Changing a Nanobody One Side Chain at a Time

The target is a DUF2141 domain-containing protein from an unclassified Ideonella, possibly just one domain of it.

Target sequence: MPPRFSLPLLPATLLAAALAGPACAATLTIEVQQVATAQGNLMVAIYDQADQWLKTPLRGLRQAAVAGTMTLQVPDMPEGDYAVSLFLDRNGNGKLDTNPLGMPTEPYAFSNDAAGAYGPPRYEQARFSVQGDTRAVIHLP

Starting nanobody, numbered sequentially along the chain: QVQLVESGGGLVQAGGSLRLSCAASGFEFSSYTMYWYRQAPGKEREWVAAIDFFGDKTEYADSVKGRFTISRDNAKNTVYLQMNSLKPEDTAVYYCYVRGPGEYWGQGTQVTVSA

Backbone model:
Amino acid sequence: MPPRFSLPLLPATLLAAALAGPACAATLTIEVQQVATAQGNLMVAIYDQADQWLKTPLRGLRQAAVAGTMTLQVPDMPEGDYAVSLFLDRNGNGKLDTNPLGMPTEPYAFSNDAAGAYGPPRYEQARFSVQGDTRAVIHLP
Amino acid sequence: QVQLVESGGGLVQAGGSLRLSCAASGFEFSSYTMYWYRQAPGKEREWVAAIDFFGDKTEYADSVKGRFTISRDNAKNTVYLQMNSLKPEDTAVYYCYVRGPGEYWGQGTQVTVSA
Repeated sequence: MPPRFSLPLLPATLLAAALAGPACAATLTIEVQQVATAQGNLMVAIYDQADQWLKTPLRGLRQAAVAGTMTLQVPDMPEGDYAVSLFLDRNGNGKLDTNPLGMPTEPYAFSNDAAGAYGPPRYEQARFSVQGDTRAVIHLP
Repeated sequence: QVQLVESGGGLVQAGGSLRLSCAASGFEFSSYTMYWYRQAPGKEREWVAAIDFFGDKTEYADSVKGRFTISRDNAKNTVYLQMNSLKPEDTAVYYCYVRGPGEYWGQGTQVTVSA
């Protein structure tokens, strides 16, 4: 969701004390287990808006695949709620490959190991909170 | 630290084209969705387009679909807005925007479309 922003012009004589408390920047550690191959890249997208789930992420990462368990560190995360989608991009094209029926042909997963009945899970199923440094464990199928 | 610097605005006749650029620095550009907004005189700032961190997914406001194309070059830390078939109602200051490393706006670039 794009932000809406409006700034009124204030008189120059108003000295507002800056309420710049420390930005609560956390590190989100994403631990991805059951990575079947070292071929390709693990593609990770992080979302913070339900109406943008699986459309427009907040940020993302790409890391060369390592078989077994991979750990990705995401610094500078404001505290709040997020959801993660990830997939193993085995051919390096940057896209989740699908068959002619639109079904993914590359391994994929979501935070909380969320699953949908006939498609991706809802944002609320994958949502988790970042309050301080946080670890999310996700298993590839 | 975070800086967004727009360029490429100007005066153009209706039906013409412009390409805006936004040079970004001070954050990991290739990890964040980038946005274009605009603000016409007397109106609230409105969203125009978004492009995800790899350039794979794009979204557009209905008023610009089919006429504007957002793109990015992560090697140059630059996001672009190709504006075709410009109309007088596209007249606005265009802003580059990022959220995630904080919320940051560029200073804007003026686009004026004459009838």

All structures here are predictions, and every outcome is computed from their interfaces rather than measured.

1. Problem: Y97N replaces the binder's Tyr97, a CDR3 residue resting on the target's Pro3. What does a small amide do in the ring's place? Solution: Computed binding goes down sharply, and the starting nanobody remains the best design so far. No reliable docking emerges. The ring may be needed against the proline or within the nanobody itself.

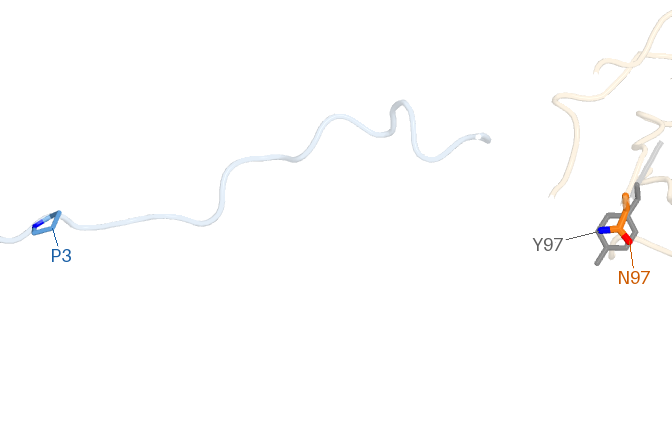
Y97N beside the target's Pro3, with the old side chain gray, the new one orange and target residues blue. These views use one predicted model apiece and draw its polar contacts as dashes; only those that persist from model to model count as bonds in the text.

2. Problem: The binder's Arg99, in CDR3, forms a salt bridge with the target's Asp48, hydrogen-bonds to Gln49 and lies against Gln49 and Leu58. How does R99W fare? Solution: It is predicted to be very harmful and is dropped. The complex has no dependable arrangement, probably because neutral tryptophan cannot pair with the aspartate's charge.

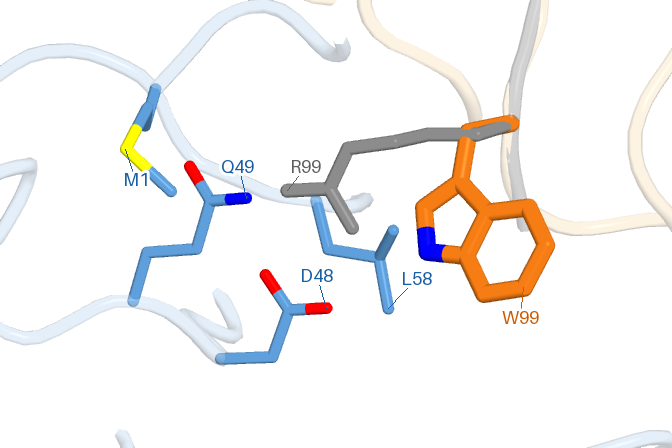
R99W laid onto the earlier design's pose, with the target's Met1, Asp48, Gln49 and Leu58.

3. Problem: In CDR1, the binder's Ser31 hydrogen-bonds to the target's Gly60, backbone to backbone. What follows when S31G removes its side chain? Solution: Computed binding goes down, so serine stays. The bond survives, but the binder shifts. Glycine may leave the loop too flexible.

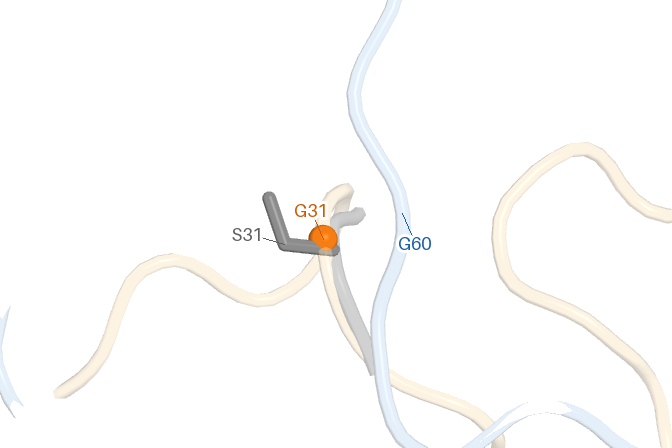
S31G next to the target's Gly60.

4. Problem: The binder's Tyr35, in CDR1, only grazes the target's Thr56. What is the effect of Y35D? Solution: The change is predicted to be severely harmful and is discarded. The variant cannot be placed with confidence. So light a contact hardly explains this, but the ring may support neighboring binder residues in a spot ill suited to a charge.

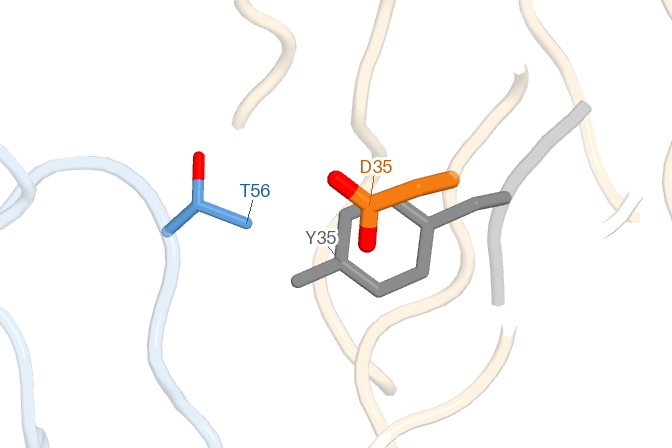
Y35D near the target's Thr56.

5. Problem: The binder's Thr33, in CDR1, sits against the target's Thr56 and hydrogen-bonds to the backbone of Pro57. What happens with the larger side chain of T33Y? Solution: Computed binding goes down, and threonine is kept. Tyrosine touches both target residues but loses the hydrogen bond. The binder moves, separating its Asp52, Phe53 and Asp56 from the target's Pro57, Ala45 and Lys95, respectively. The ring is probably too large for a site where a short hydroxyl reaches the backbone.

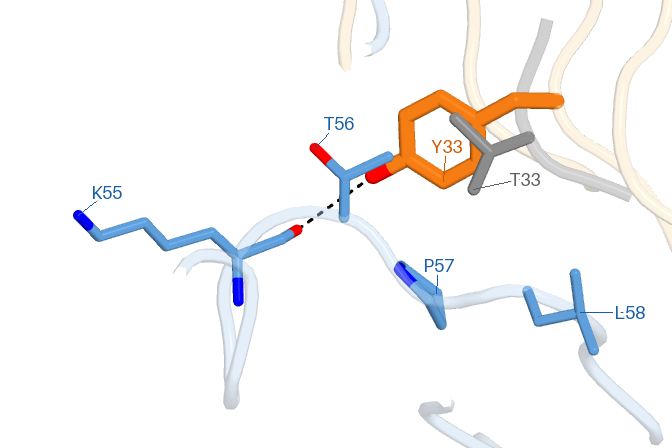
T33Y with the target's Lys55, Thr56, Pro57 and Leu58.

6. Problem: D52K reverses the charge of the binder's Asp52, a CDR2 residue lying against the target's Pro57. How does the model respond? Solution: Lysine is predicted to be harmful and is not retained. The docking becomes uncertain. A long, positive side chain may fit poorly so near the target's Lys55.

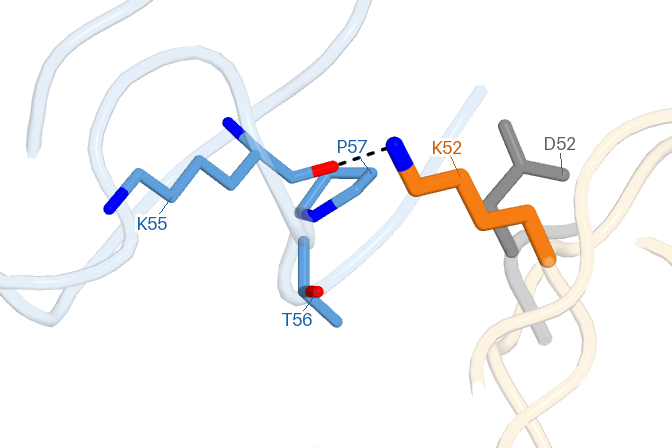
D52K with the target's Lys55, Thr56 and Pro57.

7. Problem: The binder's Phe54, in CDR2, leans on the target's Met43 and Arg62. What comes of F54L, which is smaller but still hydrophobic? Solution: Computed binding goes up, making this variant the best design so far. Leucine keeps the Met43 contact and gives up packing on Arg62. The binder shifts, and its Phe53 now reaches the target's Leu61. Less bulk seems to let the loop settle more favorably.

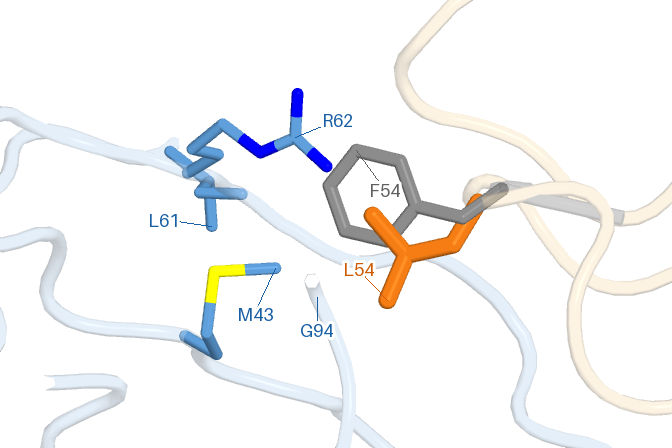
F54L with the target's Met43, Leu61, Arg62 and Gly94.

8. Problem: The binder's Tyr32, in CDR1, both hydrogen-bonds to the target's Arg59 and lies against it. What does Y32S do? Solution: It is predicted to be helpful and joins F54L in the best design so far. Serine merely brushes the target's Leu58, while the binder's Tyr35, Phe53 and Leu54 lose their packing on Thr56, Ala45 and Met43, respectively. These contacts do not explain the gain, though the ring may have been crowding Arg59.

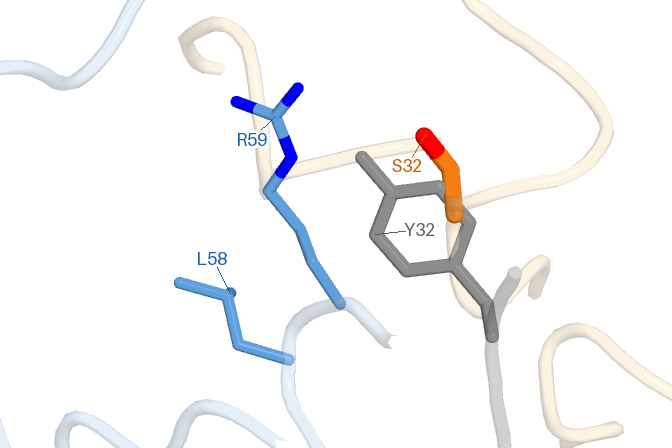
Y32S with the target's Leu58 and Arg59.

9. Problem: The binder's Pro101, in CDR3, makes only glancing contact with the target's Arg59, Asp76 and Pro78. How does P101V compare? Solution: Computed binding goes up, and the best design so far becomes Y32S/F54L/P101V. Valine packs against the target's Arg59, to which the backbone of the binder's Gly100 now hydrogen-bonds. The binder's Ser31 also gains a hydrogen bond to the Gly60 backbone, and Phe53 comes to rest on Pro57. Removing proline's constraint probably lets CDR3 fit around the arginine.

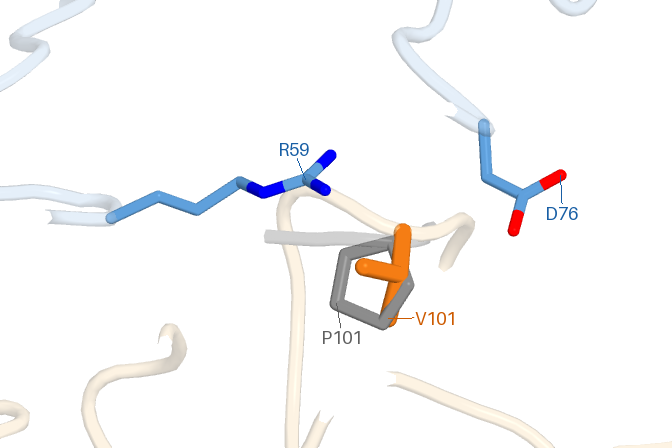
P101V with the target's Arg59 and Asp76.

10. Problem: In CDR2, the binder's Lys57 now lies along the target's Lys55 and hydrogen-bonds to its backbone. What is the result of K57Y? Solution: The change is predicted to be harmful, so lysine stays. Tyrosine rests on the target's Thr56 without that bond, the binder moves, and its Phe53 leaves Pro57. A flexible chain tipped with an amine probably reaches the backbone more easily than a rigid ring.

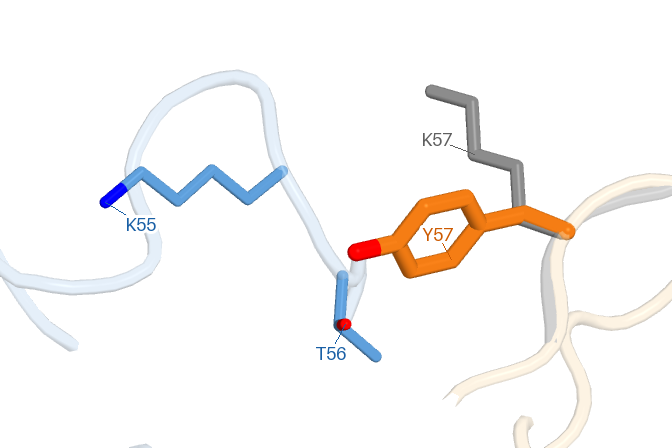
K57Y with the target's Lys55 and Thr56, the old binder laid onto the new pose.

11. Problem: The binder's Leu54 now only skims the target's Met43 and Arg62. With Ser32 and Val101 in place, what does L54F do? Solution: Computed binding goes down steeply, and leucine is kept. Phenylalanine packs on both target residues, and the binder's Phe53 gains Ala45 and Arg59 but loses Leu61. In both comparisons at position 54, the favored variant has Phe53 on Leu61, suggesting that this seating matters more than added contact.

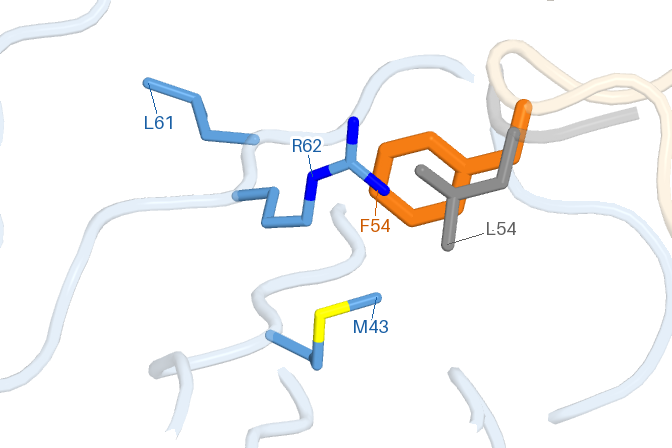
L54F with the target's Met43, Leu61 and Arg62.

12. Problem: The binder's Glu103, in CDR3, has no lasting contact with the target. What does the charge reversal E103K bring? Solution: It is predicted to be harmless, but offers no clear gain and is not adopted. Lysine finds no steady partner either, so the charge here probably matters little.

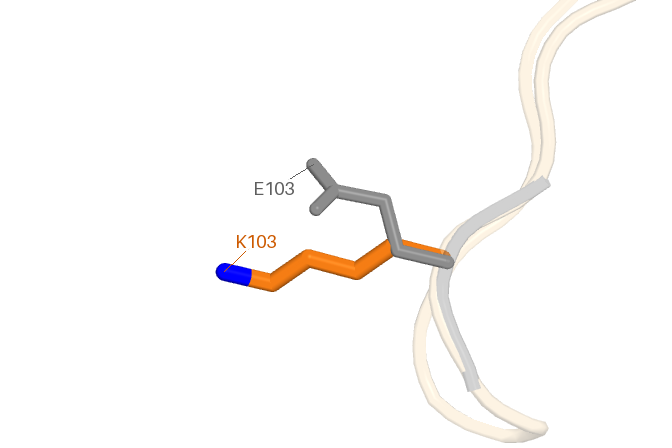
E103K, with no target residue close enough to be drawn.

13. Problem: The binder's Glu28, in CDR1, rests against the target's Pro75. What happens when E28T shortens it and removes its charge? Solution: Computed binding stays about level, and glutamate remains. Threonine makes no consistent contact, which suggests that touching Pro75 contributes little.

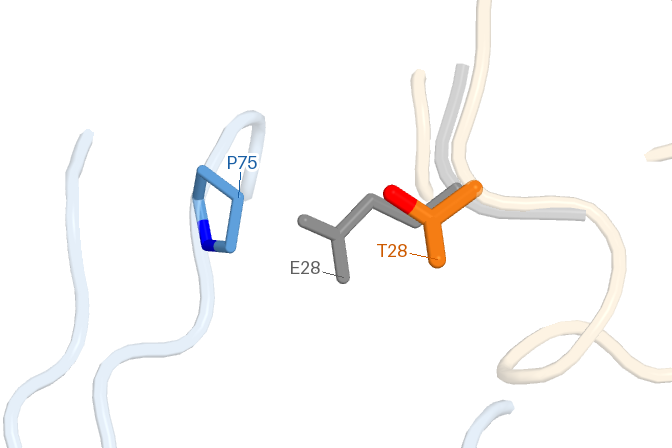
E28T near the target's Pro75.

14. Problem: The binder's Gly100, in CDR3, hydrogen-bonds through its backbone to the target's Arg59. How does adding a side chain with G100V turn out? Solution: Valine is predicted to be highly harmful and is set aside. No trustworthy binding geometry appears. The loop may need a backbone shape that favors glycine, or may lack room for a branched side chain.

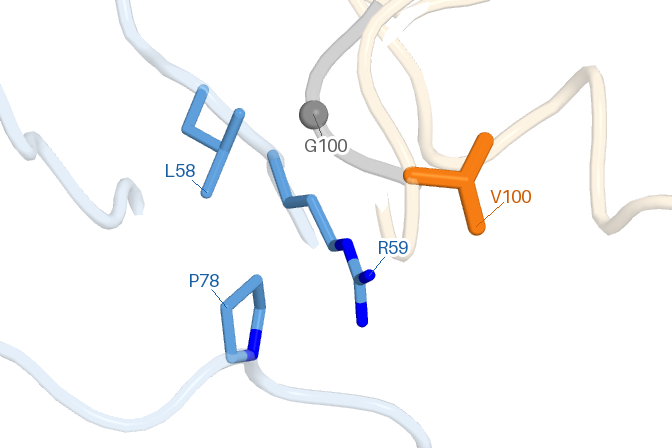
G100V with the target's Leu58, Arg59 and Pro78.

15. Problem: In the best design so far, the binder's Arg99 pairs with the target's Asp48 and lies against Leu58. What does R99Y, a ring with a hydroxyl, do here? Solution: Computed binding goes far down, so arginine stays. As with tryptophan, the docking is unreliable. Both aromatics lack a positive charge, pointing to the salt bridge as the likely need, although their shape could also contribute.

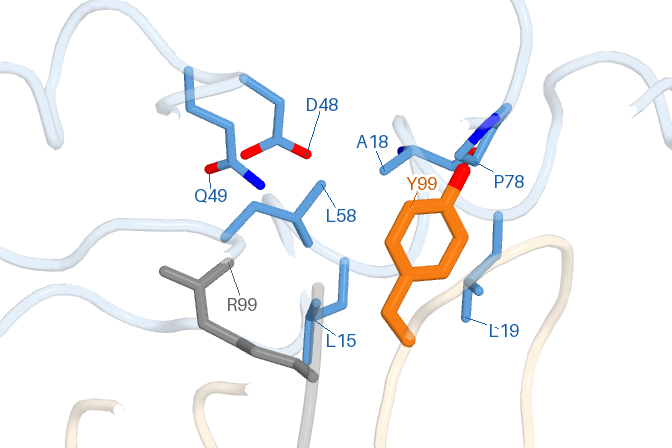
R99Y with the target's Leu15, Ala18, Leu19, Asp48, Gln49, Leu58 and Pro78.

16. Problem: The binder's Ser30, in CDR1, just brushes the target's Gly60. What is the effect of removing its hydroxyl with S30A? Solution: The change is predicted to be harmless, with no clear benefit, and is left out. Alanine has no steady contact, and the serine's light touch seems dispensable.

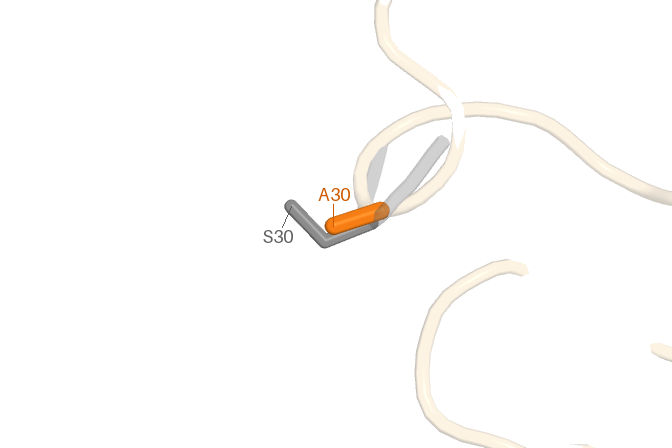
S30A, with no target residue close enough to be drawn.

The best design overall is Y32S/F54L/P101V. Its computed binding is far above that of the starting nanobody, and its interface is predicted with confidence.

Final sequence: QVQLVESGGGLVQAGGSLRLSCAASGFEFSSSTMYWYRQAPGKEREWVAAIDFLGDKTEYADSVKGRFTISRDNAKNTVYLQMNSLKPEDTAVYYCYVRGVGEYWGQGTQVTVSA

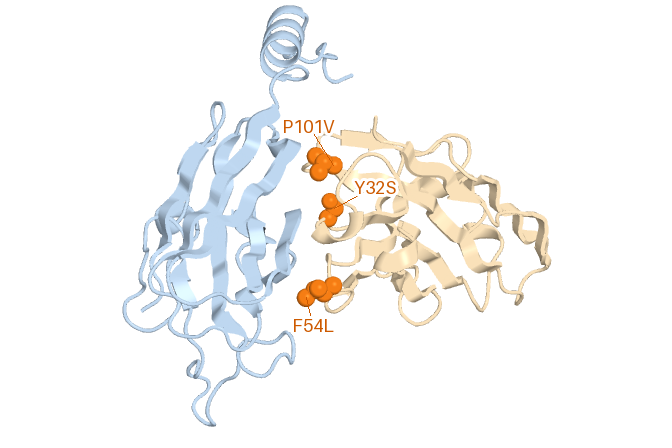
The whole final complex, with the target pale blue, the binder pale orange and the side chains that differ from the start as orange spheres.

The predictions favor a binder that follows the target from Lys55 to Leu61, hydrogen-bonding to its backbone, while pairing a positive charge with Asp48. On this nanobody, Arg99 supplies the charge. Ser31 and Thr33 offer short hydroxyl side chains to the backbone of the target's Gly60 and Pro57, and the long Lys57 reaches the backbone of Lys55. The binder's Asp52 rests on Pro57, and its aromatic Phe53 covers Pro57, Gly60 and Leu61. The target's Arg59 is best met by glycine at binder position 100 and a compact, hydrophobic valine at 101.

The predictions also prefer serine to tyrosine at binder position 32 and leucine to phenylalanine at 54, even though the rings touch more of the target. They disfavor aromatics at 33, 57 and 99, glycine at 31, lysine at 52, valine at 100, and small polar replacements for Tyr35 or Tyr97. Binder positions 28, 30 and 103 tolerate the changes tried, with little effect on computed binding.